# Fitting a nanobody to the helix and strand surface of an Ada domain protein

A surface of small side chains, exposed backbone and scattered charges poses a chemical problem: a binder has to cover the nonpolar patches while finding partners for the polar groups it takes away from water. Here that surface belonged to an Ada DNA repair metal-binding domain-containing protein from Alphaproteobacteria, and the binder was a 116-residue nanobody (VHH). All structures and binding outcomes below were computed, and none was measured in an experiment.

Target sequence: MFEAELDDARWAQVQSRDRAADGRFWCVVATTRIYCRPSCPARPHRRNVSFHDSLASARATGARACKRCDPDAA

Starting nanobody: QLQLVESGGGLVQAGGSLRLSCTASGSSYSMGWFRQGPGKEREFVAVINLIDGSPYYVDSVKGRFTISRDNAKNTLYLQMNSLKSEDTAVYYCAALDASTLKFKYWGKGTRVTVSS

Co-folded model of the target and the binder:
Amino acid sequence: MFEAELDDARWAQVQSRDRAADGRFWCVVATTRIYCRPSCPARPHRRNVSFHDSLASARATGARACKRCDPDAA
Amino acid sequence: QLQLVESGGGLVQAGGSLRLSCTASGSSYSMGWFRQGPGKEREFVAVINLIDGSPYYVDSVKGRFTISRDNAKNTLYLQMNSLKSEDTAVYYCAALDASTLKFKYWGKGTRVTVSS
């Protein structure tokens, strides 16, 4: 429904590494338990990614900050 | 399947207070509150890590809202003080799915209307 359409749009921004999305949402990768900004160079599988609309929400999952993209600064 | 039931919404004057409650039928290690105002997308409000008790808030509610949990009752609370008209929204309780790290479980919502 609405969440699925929003997630598809966010995933497209991740795939294009759209820097305009940085600070608007964060990616949490369930298999590595790392959170990233949308423009991160990492290439996780779509099925392992959840989207969070705040840094607080991403950190509350228990995931750790990605050292490559510095998501806390977004 | 984890079920979440919110309560405590209502009509309140600006500057007033409300406490929202969310009773869960199971456990999760992170639970939180989201809200959707008229014509807006659903947005994060507050979340608490239920393992270490660390709370996190959106900036617009810091100092006014407090998230807490009563472990014995398996109930999550949101104490909302100094309410403003921009706090008018349907408030949703949500719980994290540990395997996907997505807020997957959602209540039906409770309506909060702040009048001036």

Residues were numbered sequentially along each chain, without an antibody numbering scheme.

In the starting model, binder L101 lay against target V28, A30, R33 and T61 and made backbone hydrogen bonds to target S50 and H52. Binder F103 also rested on H52. Binder Y29, S30, F44, V47, Y56 and L96 gathered around the target helix carrying A56, S57, R59, A60 and T61. Salt bridges joined binder R42 to target E3 and binder K102 to target D7. Each round altered the running best and was compared with it.

## The helix end and the neighboring strands

Round 1 combined S to H at position 30 with L to Y at position 101. Swapped into the starting design, the pair severely impaired predicted binding. Binder S30 had hydrogen-bonded to the backbone of target A60, and L101 had spanned strands and helix, but the variant could not be placed reliably. Either ring may have crowded its site, although this round could not separate them.

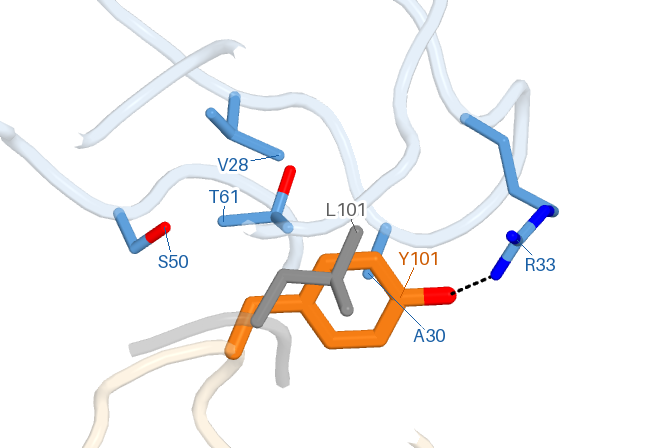
L to Y at position 101 is shown with target V28, A30, R33, S50 and T61, with the old side chain gray, the new one orange and target residues blue. Throughout, dashed lines are the polar contacts of just the one model drawn; the text counts only contacts that most of the models share.

Round 2, N to I at position 49, was predicted to be affinity-neutral. The asparagine had only grazed target A60, and the isoleucine grazed A60 and G62, with small packing shifts elsewhere. So slight a contact probably offered little surface for a nonpolar side chain to bury. The starting design remained the running best.

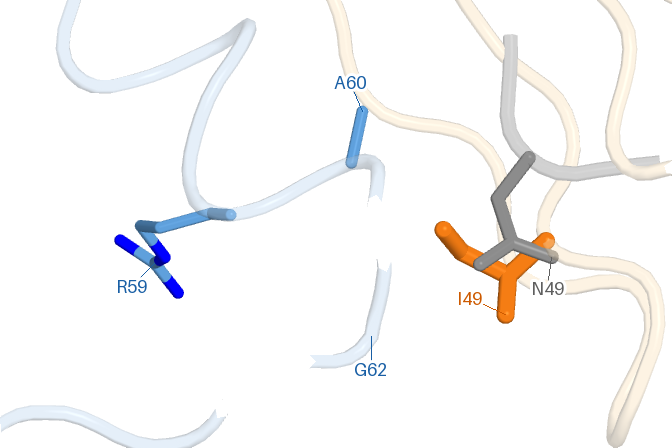
N to I at position 49 is shown with target R59, A60 and G62.

In round 3, the computed outcome for L to M at position 96 was a loss. Leucine had sat against target T61, whereas the methionine variant had no dependable docked arrangement. Both residues are nonpolar, which suggested that the branched shape of leucine mattered.

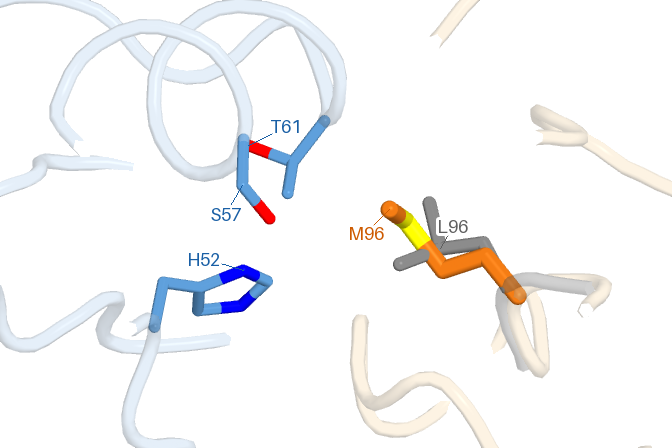
L to M at position 96 is shown with target H52, S57 and T61.

Round 4, L to R at position 96, was expected to lower affinity greatly. Again the contact with target T61 gave way to an uncertain placement. A long, charged side chain would plausibly be hard to accommodate where leucine had fitted, and L96 stayed.

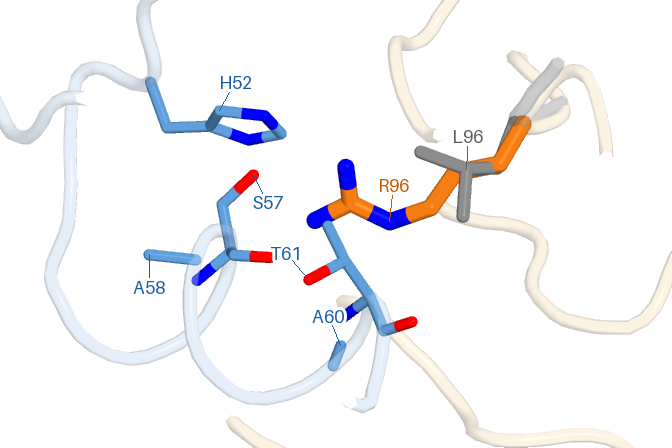
L to R at position 96, overlaid on the earlier design's pose, is shown with target H52, S57, A58, A60 and T61.

## The strand edge and a nearby acidic residue

Round 5 paired I to R at position 51 with K to R at position 102. In the model, these appeared to leave the nanobody better at binding. Binder position 51 had no persistent target contact before or after, and R102 kept the lysine's salt bridge to target D7 and its packing on S50. Arginine's guanidinium group may have engaged the carboxylate more favorably, but the contacts did not explain the gain, and neither substitution was tested alone. Both were carried forward.

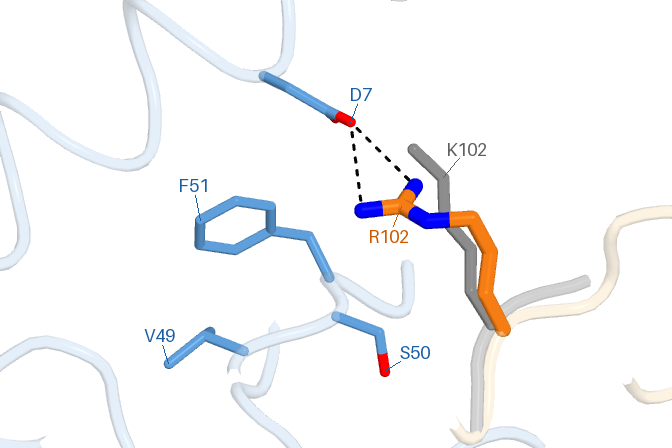
K to R at position 102 is shown with target D7, V49, S50 and F51.

The round 6 variant, F to S at position 103, fell far below the running best in predicted binding. Phenylalanine had leaned on target H52, and with serine the complex became uncertain. A small hydroxyl side chain presumably could not replace the broad face of a ring.

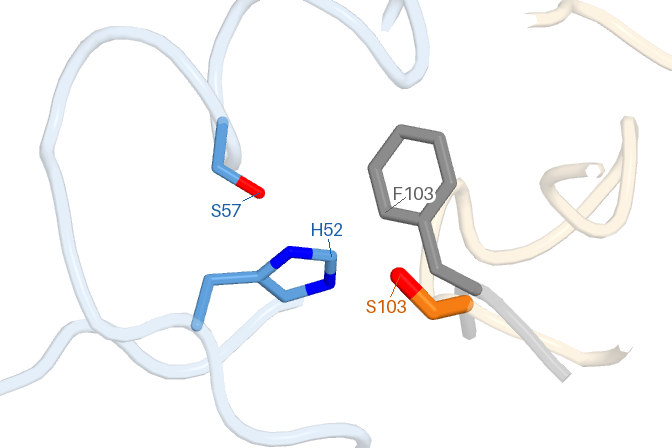
F to S at position 103, overlaid on the earlier design's pose, is shown with target H52 and S57.

## The binder loop beside target R33 and T61

Round 7 introduced A to N at position 98, which boosted modelled binding. Alanine had merely brushed target R33, while the asparagine variant made a backbone hydrogen bond to it. Because the bond involved backbone, the substitution may have acted by adjusting the loop's conformation. This variant became the running best.

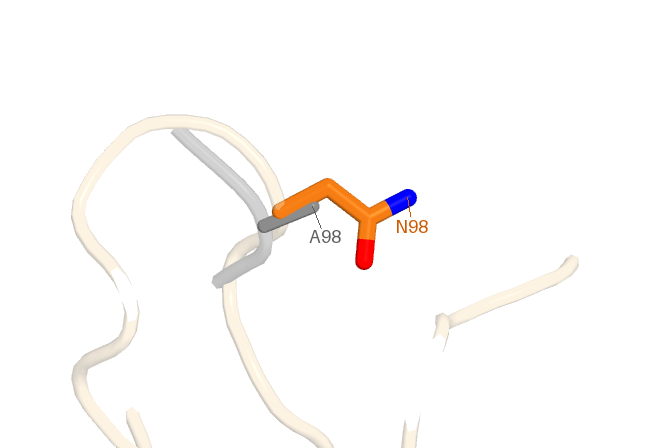
A to N at position 98 is shown, with no target residue near enough to be drawn.

Round 8 combined L to I at position 96 with S to T at position 99, and the pair was predicted to be strongly affinity-reducing. Binder L96 had packed against target T61 and binder S99 had skimmed target A30, but no trustworthy complex emerged afterward. Both new residues branch next to the backbone, which might have strained the loop. Neither was kept.

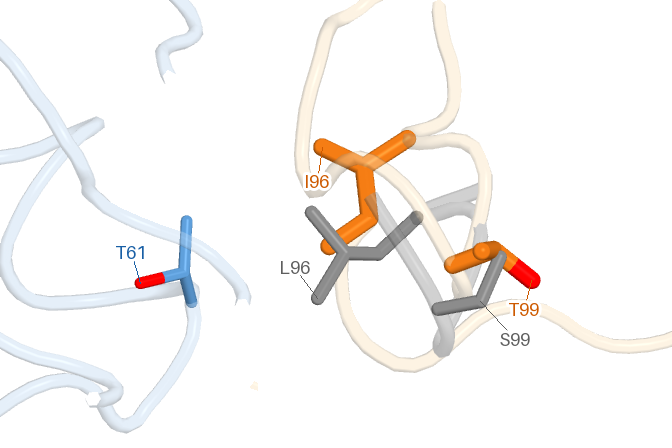
L to I at position 96 and S to T at position 99 are shown with target T61.

For round 9, L to D at position 101, the computed result was a large loss. Leucine had touched target V28, A30, R33 and T61, whereas the aspartate variant found no convincing position. Despite the nearby arginine, this patch probably needed nonpolar bulk, and burying a short carboxylate there would be costly.

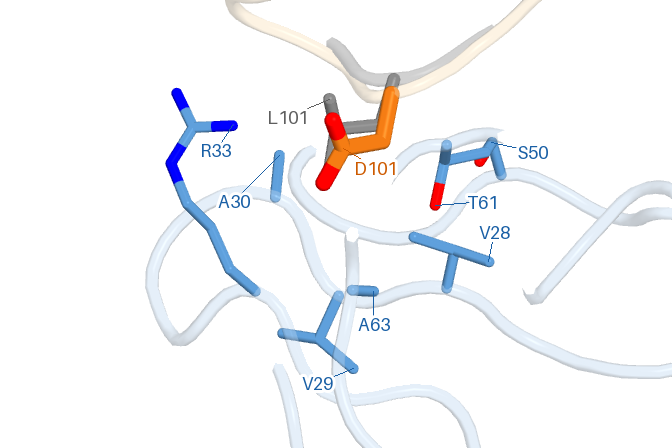
L to D at position 101, overlaid on the earlier design's pose, is shown with target residues including V28, A30, R33, S50 and T61.

## Around target A60 and T61

Round 10, S to A at position 30 with S to N at position 99, was expected to leave affinity intact. Binder position 30 lost its hydrogen bond to the backbone of target A60, but binder N49 gained one, perhaps in compensation. Position 99 still only skimmed target A30. The running best was unchanged.

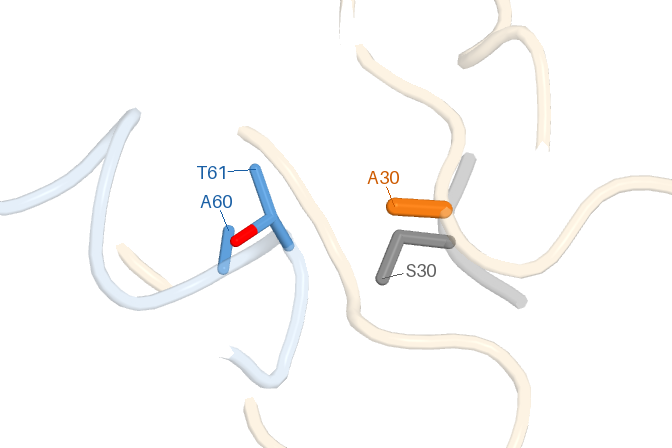
S to A at position 30 is shown with target A60 and T61.

Round 11 made S to A at position 30 alone, and in the model the nanobody bound no better or worse. The alanine barely reached target A60, and binder N49 again took over the hydrogen bond. The serine hydroxyl thus seemed dispensable when a neighbor could satisfy the same backbone, though S30 was retained.

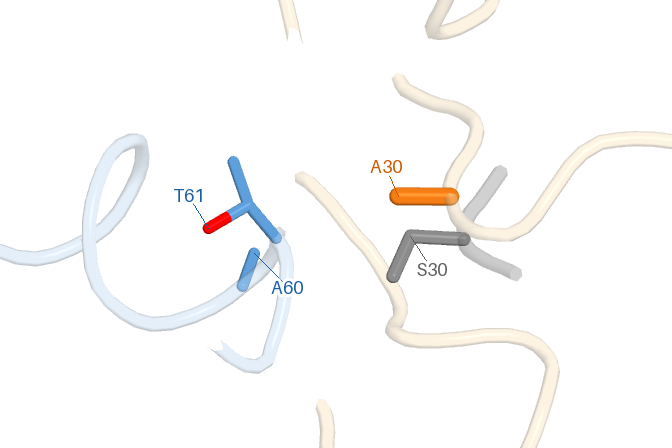
S to A at position 30 is shown beside target A60 and T61.

The round 12 variant, L to I at position 96, badly underperformed the running best in predicted binding. Where leucine had met target T61, its isomer gave no reliable complex. This substitution was therefore enough to produce a loss like that of round 8, leaving the effect of T99 unknown. Together with methionine and arginine, it pointed to a narrow shape requirement.

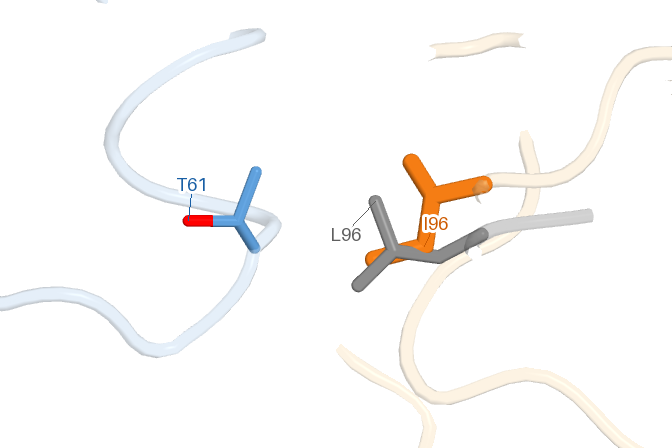
L to I at position 96 is shown with target T61.

Round 13 brought S to Y at position 30 into the running best and sharply impaired predicted binding. Serine had bonded to the backbone of target A60, while the tyrosine variant could not be docked with confidence. Since alanine had been tolerated, excess bulk was a likelier cause than the missing serine hydroxyl.

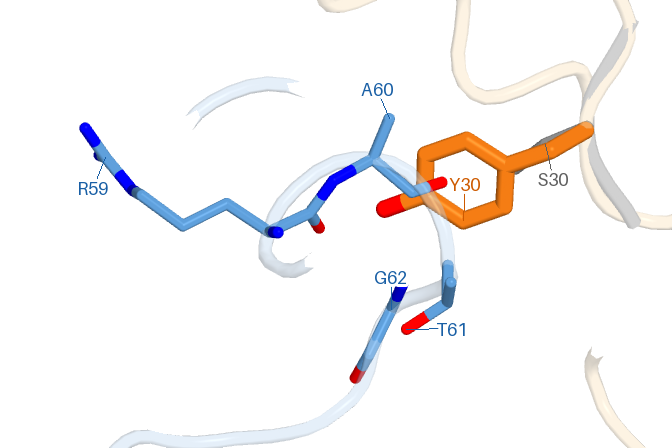
S to Y at position 30, overlaid on the earlier design's pose, is shown with target R59, A60, T61 and G62.

## The strands bearing target R33, S50 and H52

Round 14, F to H at position 103, was computed to be affinity-reducing. Packing on target H52 dwindled to glancing contacts with H52 and S57. Binder F44 also lost its contact with target S57, although binder S30 and N49 gained packing on A60. The smaller, more polar ring apparently covered this surface less well, and F103 stayed.

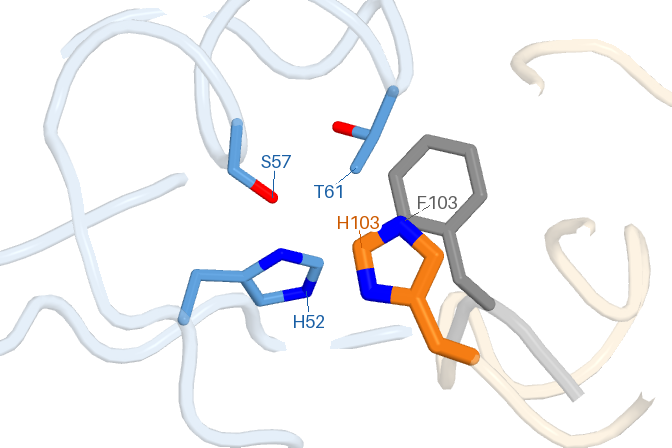
F to H at position 103 is shown with target H52, S57 and T61.

In round 15, the predicted outcome for L to Y at position 101 alone was a loss. Tyrosine preserved the leucine's contacts and added a hydrogen bond to target R33, so the contacts did not account for the result. The larger ring may have fitted less comfortably. The milder loss than in round 1 hinted that binder H30 had contributed there, although the backgrounds differed.

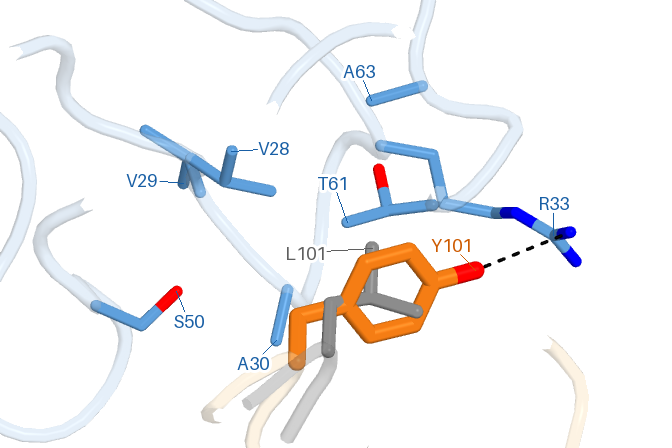
L to Y at position 101 is shown with target residues including V28, A30, R33, S50 and T61.

Round 16, F to Y at position 103, was expected to preserve affinity. Tyrosine kept the packing on target H52 and reached S57. Meanwhile binder F44 exchanged target S57 for S54, binder N49 settled against A60, and binder L101 lost its packing on R33. A six-membered aromatic ring seemed sufficient with or without a hydroxyl, and the running best kept phenylalanine.

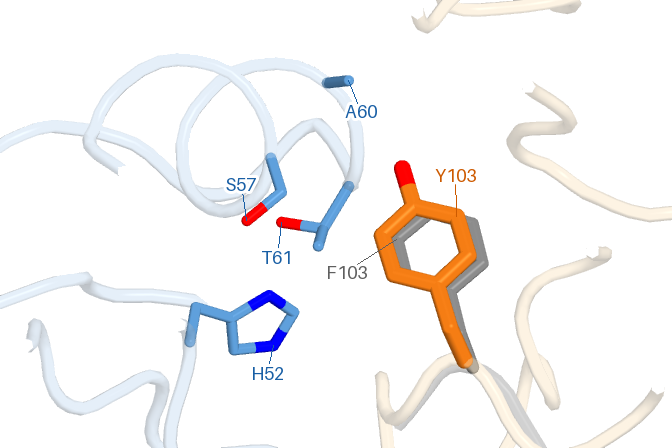
F to Y at position 103 is shown with target H52, S57, A60 and T61.

Round 17, Y to D at position 29, appeared in the model to make the nanobody a better binder. In the starting design Y29 had hydrogen-bonded to target R33 and the T61 backbone, but in the running best it only grazed R33, as did the aspartate. Attraction between opposite charges was a plausible explanation, though no salt bridge appeared. D29 was carried forward.

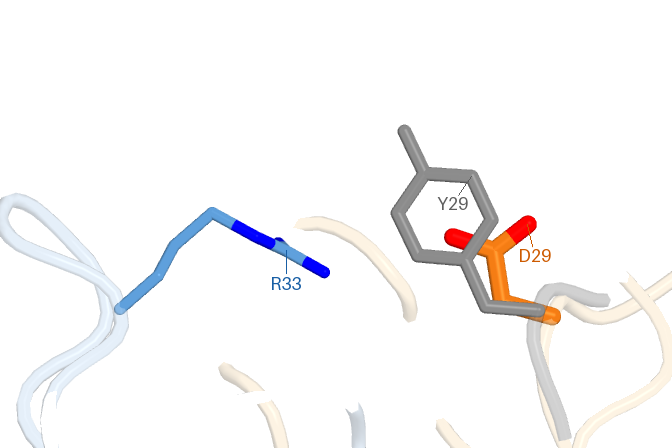
Y to D at position 29 is shown with target R33.

Round 18 combined R to Y at position 102 with F to Y at position 103, and its predicted binding fell far short of the running best. Binder Y102 kept the hydrogen bond that R102 by then made to the target V49 backbone and packed against V49 and S50, but it lost the salt bridge to D7. Binder Y103 again met target H52 and S57. Because Y103 had been tolerated on the preceding running best, the lost charge pair was the likelier cause. Neither substitution was kept.

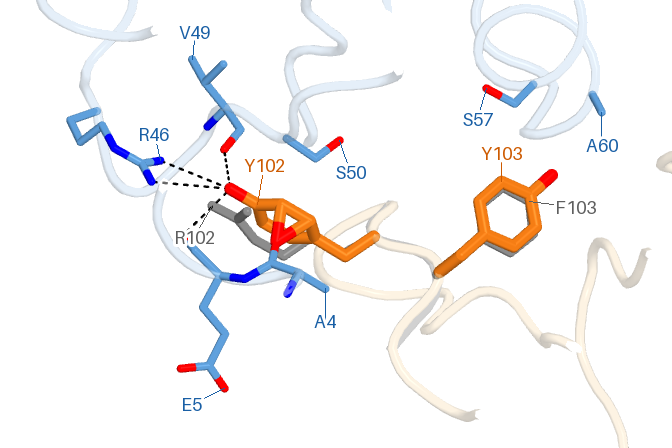
R to Y at position 102 and F to Y at position 103 are shown with target residues including V49, S50, S57 and A60.

## The interface as a whole

The overall best was the round 17 design, which ranked far above the start in predicted binding, with a moderately confident interface. It carried Y to D at position 29, I to R at position 51, A to N at position 98 and K to R at position 102.

Final nanobody: QLQLVESGGGLVQAGGSLRLSCTASGSSDSMGWFRQGPGKEREFVAVINLRDGSPYYVDSVKGRFTISRDNAKNTLYLQMNSLKSEDTAVYYCAALDNSTLRFKYWGKGTRVTVSS

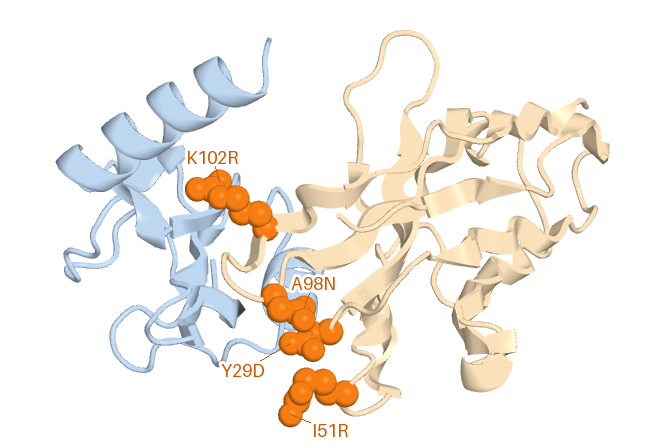
The whole final complex is shown with the target pale blue, the binder pale orange and the side chains that differ from the start as orange spheres.

The predictions favored a binder built around a closely fitted loop. This meant leucine at position 96 against target T61, leucine at 101 across target V28, A30, R33 and T61, and phenylalanine or tyrosine at 103 against target H52. They also appeared to favor a positive side chain at 102, paired with target D7, and a small residue at 30 beside target A60. Binder R42, F44, V47 and Y56 supplied a further salt bridge and helix packing, but were never varied.

The predicted gains came with aspartate at 29, asparagine at 98 and the two arginines together, all of which left the central nonpolar residues in place. The predictions argued against bulk at 30, even conservative replacements at 96, aspartate or tyrosine at 101, smaller polar residues at 103 and, probably, removal of the charge at 102.